Target, UPF0342 protein NCTC8184_01019 from Streptococcus: MANVYDLANELERAVRALPEYQAVLTAKAAIENDADAQVLWQDFLATQSKVQEMMQSGQMPSQEEQDEMSKLGEKIESNDLLKVYFDQQQRLSVYMSDIEKIVFAPMQDLM

Starting binder, a nanobody (VHH): EVQLVESGGGLVQPGGSLRLSCAASGFKYPFKYASWVRQAPGKGLEWIGRINLDGSTSYNPSLQSLVTISRDNSKNTLYLQMNSLRAEDTATYYCARSLSYDGFFDYWGQGTTVTVSS

Predicted starting complex, target first:
């Protein structure tokens, strides 16, 4: 008697229960408790928002903007706490990619 | 000296196929995420798809039947295979690295131009 909506809620709970999901939460909490990591995290969030806006508006980042983004990327990769976060996010992304393919398979059939 | 360099663009007739390459150099680690993005003349950026470190992919649904992204980690090279090309596929094609699943493109190539014309 589960409808599609109930199944989606069950999937959301199952994702939250994954050890990989919990590992990302733990890594995020470690960032929140470290002053230097928190600064880099806020810079990452702001840059991510800028990239999303550029993609929507069709603007390529200028060379200067690209240099600033790559400098930030290097700082992030050299910070141990942010490295752990993105490594754990990578592990979680495998599950999310598989789920995405399953969920969207019916849409592929409608074309 | 960190670089992403696209190649393989050029003139192709409608209905044709083309494989683009993106060679990465100067990076300490293989990319966790890499994407292909294109920009048609006078248009916005259009995300084509992403490939993860393990080779799994996610595509723009409107392009999924036309493109295939692959990687060769031993060569630090990404590929974009495009089939059944049409005039609207004329664009500059870029590869980009991202640190996150949802995109933070911290390195971009300079692009390679594909022209589909009879």
């Amino acid at each position: 008697m589960a409808n599609v909506y109930d199944l989606a809620n069950e999937l959301e709970r199952a994702v939250r229960a994954l050890p990989e999901y919990q590992a990302v939460l733990t890594a995020k909490a470690a960032i929140e408790n470290d002053a230097d990591a928190q600064v880099l995290w806020q810079d990452f969030l702001a840059t991510q928002s800028k990239v999303q806006e550029m993609m929507q508006s069709g603007q390529m980042p200028s060379q200067e903007e690209q240099d600033e983004m790559s400098k930030l990327g290097e700082k992030i990769e050299s910070n141990d706490l942010l490295k752990v976060y993105f490594d754990q996010q990578q592990r979680l992304s495998v599950y999310m990619s598989d789920i995405e393919k399953i969920v969207f398979a019916p849409m592929q059939d409608l074309m | 000296e960190v670089q992403l360099v696209e190649s393989g663009g050029g003139l192709v007739q409608p209905g044709g196929s083309l494989r683009l390459s993106c060679a990465a150099s100067g990076f300490k680690y293989p990319f966790k995420y890499a994407s292909w993005v294109r920009q048609a003349p006078g248009k916005g950026l259009e995300w084509i798809g992403r490939i993860n470190l393990d080779g799994s992919t996610s595509y723009n649904p409107s392009l999924q039947s036309l493109v295939t992204i692959s990687r060769d980690n031993s060569k630090n090279t990404l590929y974009l295979q495009m089939n059944s090309l049409r005039a609207e596929d004329t664009a500059t094609y870029y590869c980009a690295r991202s640190l996150s699943y949802d995109g933070f493109f911290d390195y971009w190539g300079q692009g390679t131009t594909v022209t589909v014309s009879s």

The site was largely helical. The binder's CDR3 lay across a hydrophobic patch that included target Phe44, Leu72, Ile76 and Phe86, while CDR1 and CDR2 met a more polar stretch around target Asp87, Gln90 and Ser93. Binder framework residues Leu45, Tyr94 and Trp108 covered the region around target Met55 and Met60.

All structures and binding outcomes here were computed, not measured. Residues are numbered sequentially along each chain, without an antibody numbering scheme, and every replacement was made in the binder.

## Candidate 1: position 104

The replacement p.Phe104Tyr added a hydroxyl to a CDR3 ring that rested against target Phe44, Thr47 and Leu72. Computed binding went down, and the starting design was retained. The variant could not be placed reliably on the target, so a poor fit of the hydroxyl in this mostly nonpolar patch was only a possibility.

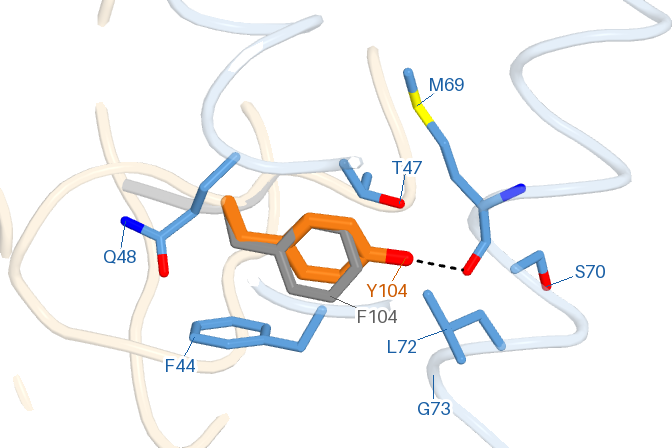
Binder p.Phe104Tyr, with the old side chain in gray, the new one in orange and target residues, including Phe44, Thr47 and Leu72, in blue. Dashes in these pictures mark polar contacts in a single prediction; only those that persist from model to model count as bonds in the text.

## Candidate 2: position 105

In p.Phe105Tyr, the neighboring ring, which touched target Met55, received the same hydroxyl. Predicted binding was improved, making this the best design so far. Tyr105 still lay against that methionine, and the contacts did not explain the gain.

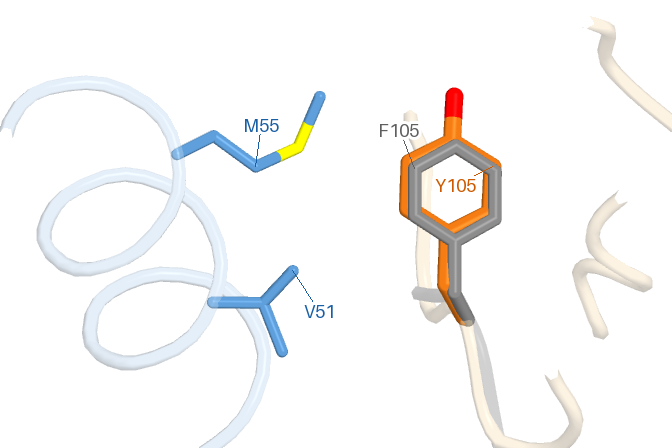
Binder p.Phe105Tyr beside target Val51 and Met55.

## Candidate 3: position 101

The replacement p.Tyr101Asn shortened a CDR3 residue that lay against target Gln89 and Ser93 and hydrogen-bonded to target Glu100 and, through its backbone, Gln89. It was predicted to weaken binding and was dropped. Asn101 made only a hydrogen bond to target Ser93, while binder Tyr33 lost a hydrogen bond, and Leu53 its packing, with target Gln90. The small amide probably could not span the surface that the ring had covered.

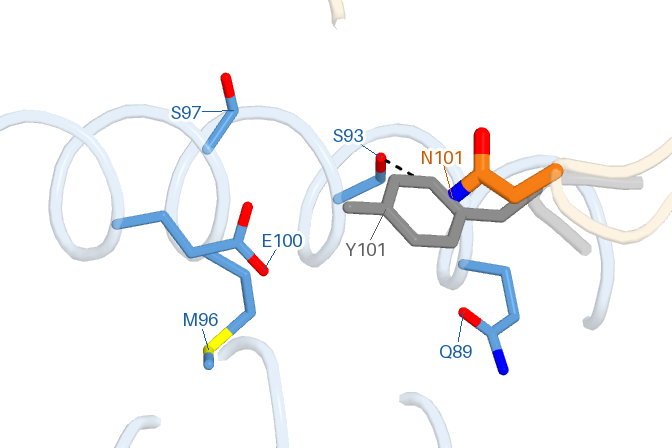
Binder p.Tyr101Asn with target Gln89, Ser93 and Glu100.

## Candidate 4: position 101

With p.Tyr101Leu, an aliphatic side chain replaced the same tyrosine next to target Gln89, Ser93 and Glu100. Predicted binding was reduced relative to the best design so far, so tyrosine stayed. Leu101 touched only target Ser93, and the same two contacts with target Gln90 disappeared, although binder Phe104 gained one with target Ile76. Hydrophobicity alone apparently could not substitute for tyrosine's reach and shape.

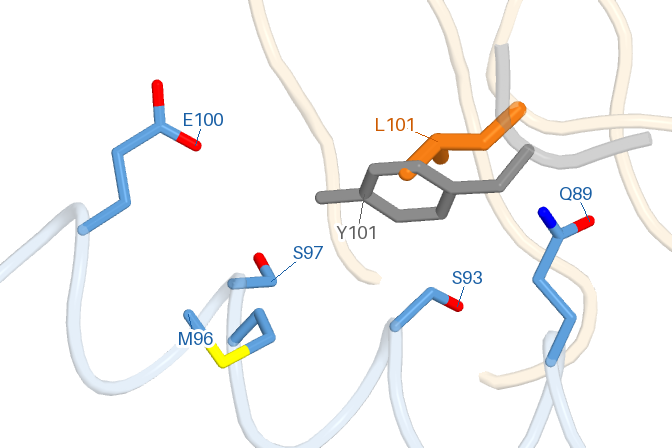
Binder p.Tyr101Leu with target Gln89, Ser93 and Met96.

## Candidate 5: position 99

The replacement p.Leu99Gln put an amide where a CDR3 leucine had nestled against target Gly73, Ile76 and Glu77. Computed binding went down sharply, and leucine was kept. No dependable bound arrangement emerged. A glycine leaves room on a helix surface for a partner's nonpolar side chain, and burying a polar group there was plausibly costly.

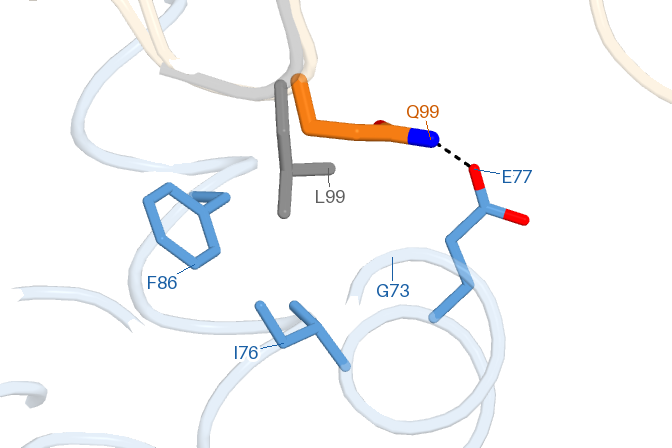
Binder p.Leu99Gln among target Gly73, Ile76, Glu77 and Phe86.

## Candidate 6: positions 101 and 107

Two CDR3 tyrosines changed in p.Tyr101Asn/p.Tyr107His. The first had contacted target Gln89, Ser93 and Glu100, and the second target Ser70. The pair was predicted to be deleterious and was set aside. Asn101 and His107 only grazed target Ser93 and Ser70, respectively, and binder Tyr33 and Leu53 again lost contacts. Since p.Tyr101Asn had been unfavorable alone, the histidine's own effect remained unclear.

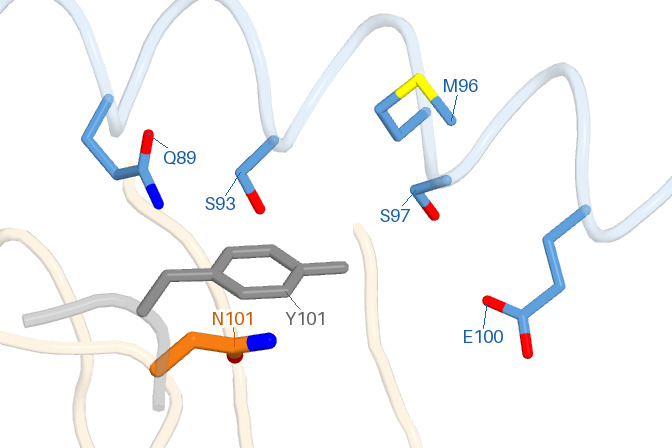
Binder p.Tyr101Asn near target Gln89, Ser93 and Ser97.

## Candidate 7: positions 33 and 56

The pair p.Tyr33Arg/p.Ser56Asp introduced two charges. In CDR1, Tyr33 had hydrogen-bonded to the backbone of target Gln89 and Gln90 and leaned on Gln90 and Ser93; in CDR2, Ser56 had only brushed target Val94 and Ser97. Predicted binding was greatly reduced, and neither replacement was kept. The complex was too uncertain to interpret. Losing the well-connected tyrosine seemed the likelier cause, but the two effects were not separated.

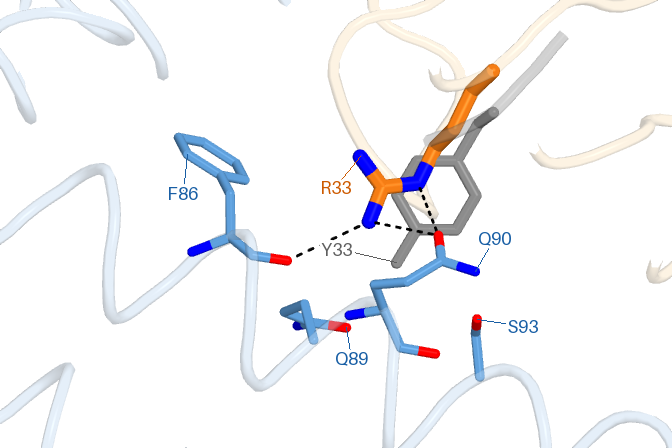
Binder p.Tyr33Arg with target Gln89, Gln90 and Ser93.

## Candidate 8: position 104

Here p.Phe104Tyr was tried with Tyr105 in place, the phenylalanine still contacting target Phe44, Thr47 and Leu72. The replacement was expected to hurt and was not adopted. Tyr104 sat against target Phe44, Thr47 and Gln48 and hydrogen-bonded to the backbone of target Met69, but no longer packed against Leu72. Binder Trp108 also lost contact with target Gln66. The new bond may not have repaid the cost of stripping water from the hydroxyl and shifting the ring.

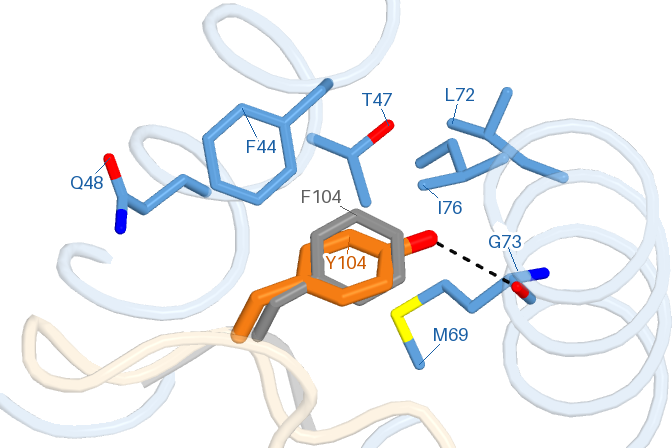
Binder p.Phe104Tyr among target Phe44, Thr47, Met69 and Leu72.

## Candidate 9: positions 99 and 102

In p.Leu99Gln/p.Asp102Arg, the leucine against target Gly73, Ile76 and Glu77 changed along with a CDR3 aspartate that scarcely reached target Gln48. Computed binding fell steeply, leaving the best design so far as it was. The model gave no trustworthy placement. Glutamine at position 99 had caused a large drop by itself, so little could be learned about the charge reversal.

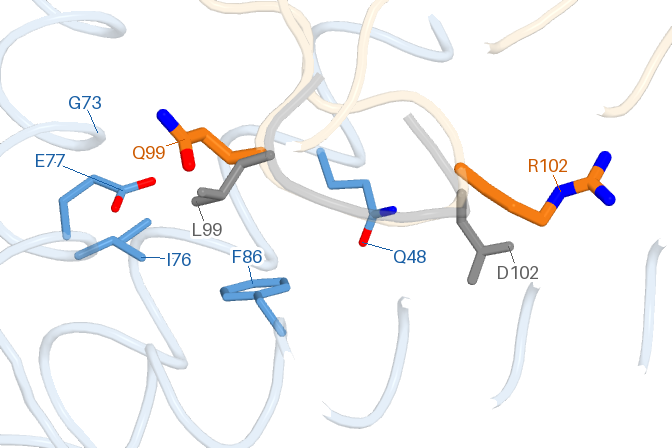
Binder p.Leu99Gln/p.Asp102Arg with target Gln48, Gly73, Ile76 and Glu77.

## Candidate 10: positions 52 and 104

The pair p.Asn52Ile/p.Phe104Ile replaced a CDR2 asparagine hydrogen-bonded to target Ser93 and Ser97, and the ring against target Phe44, Thr47 and Leu72. It was predicted to be strongly deleterious and was discarded. The new contacts could not be established. Isoleucine may have filled the ring's space poorly, though either replacement could have been responsible.

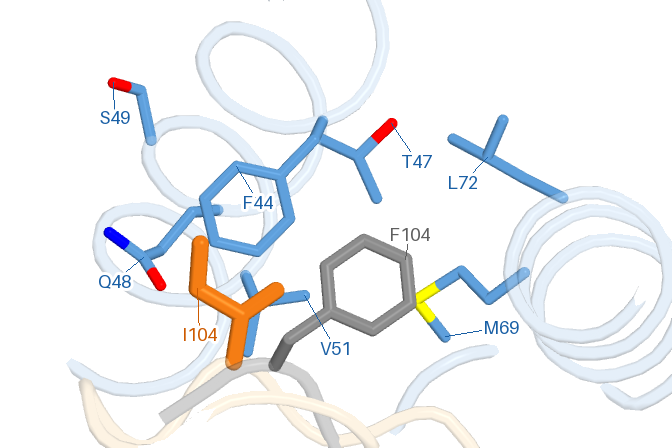
Binder p.Phe104Ile, laid onto the earlier design's pose, with target Phe44, Thr47 and Leu72.

## Candidate 11: position 52

With p.Asn52Tyr, a large aromatic residue replaced the amide bonded to target Ser93 and Ser97. This was predicted to weaken binding severely, and asparagine stayed. Tyr52 lay against target Ser93 and Val94 without either hydrogen bond. Binder Lys32, Tyr33 and Leu53 lost packing against target Asp87, Ser93 and Gln90, respectively, suggesting that the long, hydroxyl-tipped side chain disturbed the seating of both CDR1 and CDR2.

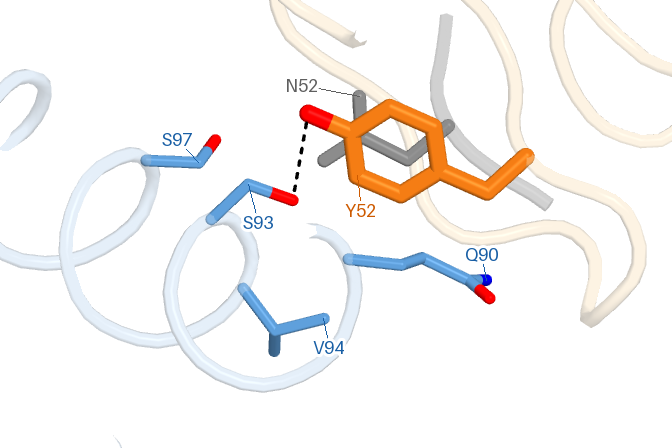
Binder p.Asn52Tyr beside target Ser93, Val94 and Ser97.

## Candidate 12: position 33

The replacement p.Tyr33Asn removed the ring that touched target Gln90 and Ser93 and bonded to the backbone of Gln89 and Gln90. Computed binding went down, so Tyr33 was retained. Asn33 touched and hydrogen-bonded to target Gln90. Elsewhere, a salt bridge to target Glu77 and a hydrogen bond to target Gln48 appeared, but binder Lys32, Leu53 and Ser100 each lost packing. The added polar contacts apparently did not compensate for a looser fit.

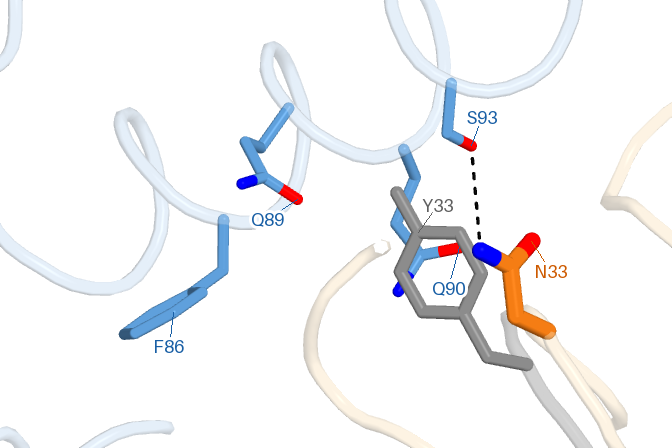
Binder p.Tyr33Asn with target Phe86, Gln89, Gln90 and Ser93.

## Candidate 13: positions 32 and 53

The pair p.Lys32Arg/p.Leu53His changed two residues bordering target Gln90; the CDR1 lysine also touched target Phe86 and formed a salt bridge with Asp87. Predicted binding was improved, and both were carried forward. Arg32 formed salt bridges with target Glu77 and Asp87 and hydrogen bonds with Gln90, which His53 in CDR2 only skimmed. Arginine's broad charged group may have outweighed its closeness to positive target Lys83 and the loss of binder Arg97's bridge to Glu77, but neither replacement was tested alone here.

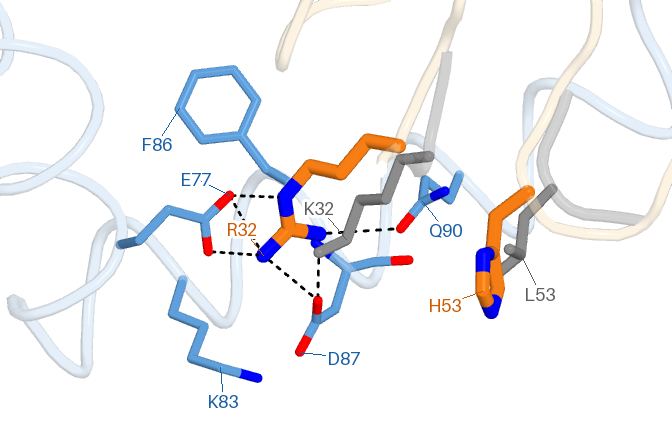
Binder p.Lys32Arg/p.Leu53His with target Glu77, Lys83, Asp87 and Gln90.

## Candidate 14: position 102

In p.Asp102Phe, a ring replaced a CDR3 aspartate whose backbone hydrogen-bonded to target Gln52. Computed binding went up, giving a new best design so far. Phe102 kept that bond, and binder His53 settled against target Gln90, while hydrogen bonds from the Arg32 backbone to target Gln90 and from Tyr101 to target Glu100 were lost. Removing an unpaired charge may have helped, but the contacts offered no clear explanation.

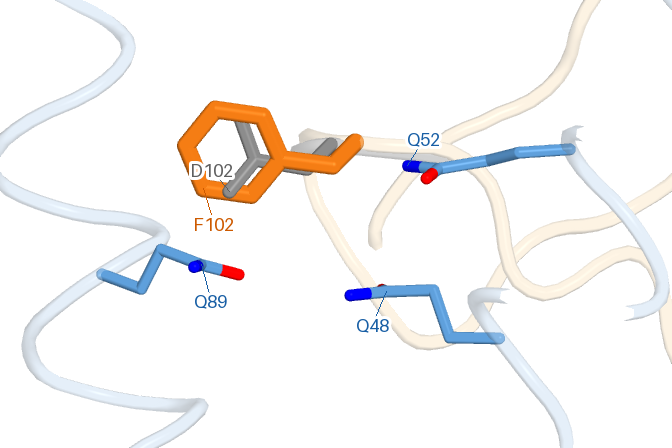
Binder p.Asp102Phe near target Gln48, Gln52 and Gln89.

## Candidate 15: positions 52 and 99

The pair p.Asn52Phe/p.Leu99Ile altered the asparagine bonded to target Ser93 and Ser97 and the leucine then touching target Ile76, Glu77 and Phe86. It was predicted to be beneficial, and both replacements were kept. Phe52 lay across the two serines, and Ile99 against target Gly73, Ile76 and Phe86. Binder Tyr33 gained contacts with target Gln90 and Ser93, and binder Asp54 with target Val94, though binder Val37 left target Met55. Lacking tyrosine's hydroxyl, Phe52 may have fitted more easily, or Ile99 may have compensated for it.

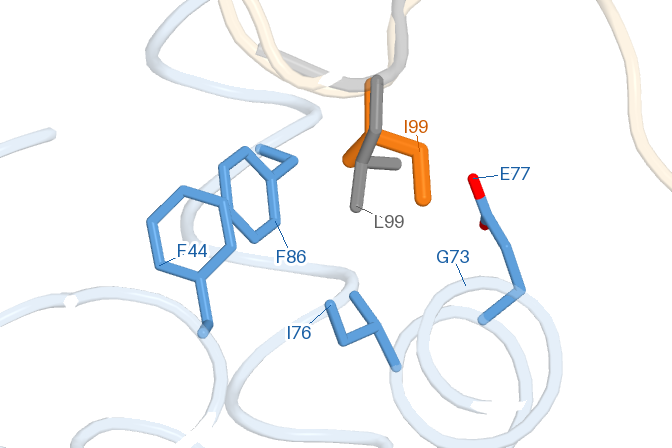
Binder p.Leu99Ile among target Gly73, Ile76 and Phe86.

## Candidate 16: position 53

The replacement p.His53Leu restored the original residue where histidine rested against target Gln90. Predicted binding was essentially unchanged, and His53 stayed. Leucine made the same contact, and binder Ser100 gained one with target Phe86. This tolerance hinted that Arg32 had mattered more in candidate 13, although the surrounding sequence had since changed.

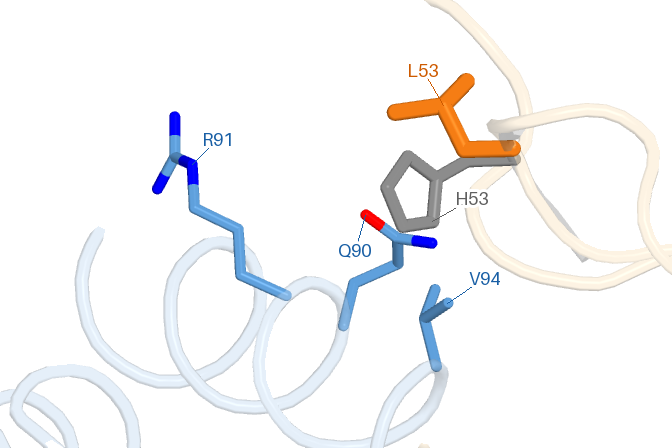
Binder p.His53Leu beside target Gln90, Arg91 and Val94.

## Candidate 17: position 105

With p.Tyr105Met, a flexible chain replaced the ring against target Met55. The change was expected to hurt, and tyrosine was kept. Met105 preserved that contact, but binder Leu45 lost its packing and backbone hydrogen bond with target Gly58, which bonded to binder Gln39 instead. Binder Tyr33 also lost its bond to target Ser93, and Arg32 came close to target Lys83. A rigid ring may have held the wider interface in better register.

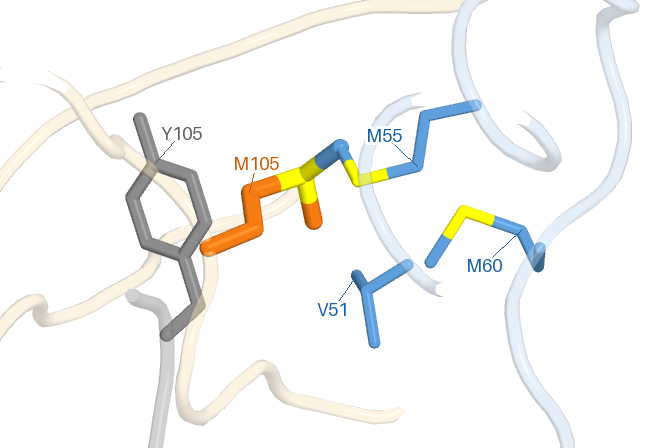
Binder p.Tyr105Met with target Val51, Met55 and Met60.

## The resulting design

The best design overall was candidate 15: EVQLVESGGGLVQPGGSLRLSCAASGFKYPFRYASWVRQAPGKGLEWIGRIFHDGSTSYNPSLQSLVTISRDNSKNTLYLQMNSLRAEDTATYYCARSISYFGFYDYWGQGTTVTVSS

It carried p.Lys32Arg/p.Asn52Phe/p.Leu53His/p.Leu99Ile/p.Asp102Phe/p.Phe105Tyr. Its predicted binding was greatly improved over the start, and its interface was modelled with confidence.

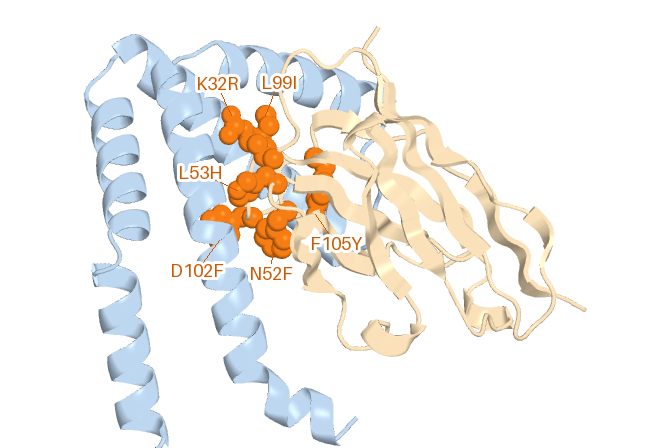
The whole final complex, with the target in pale blue, the binder in pale orange and side chains that differ from the start as orange spheres.

At the center of the site, the predictions favored nonpolar CDR3 side chains: isoleucine or leucine at binder position 99 against target Gly73, Ile76 and Phe86, and phenylalanine at 104 against target Phe44 and Leu72. Beside target Met55 they preferred tyrosine at 105, with binder Leu45, Tyr94 and Trp108, which were never varied, covering the adjoining surface.

Along the polar stretch, they favored tyrosines at binder positions 33 and 101 for combined packing and hydrogen bonding, and a design with arginine at 32 reaching target Glu77 and Asp87. Phenylalanine was preferred to aspartate at 102, phenylalanine at 52 was supported only alongside Ile99, and position 53 accepted histidine or leucine.

The predictions argued against glutamine at 99, tyrosine at 52 or 104, methionine at 105, and smaller side chains at 33 or 101, even where a replacement offered a new hydrogen bond.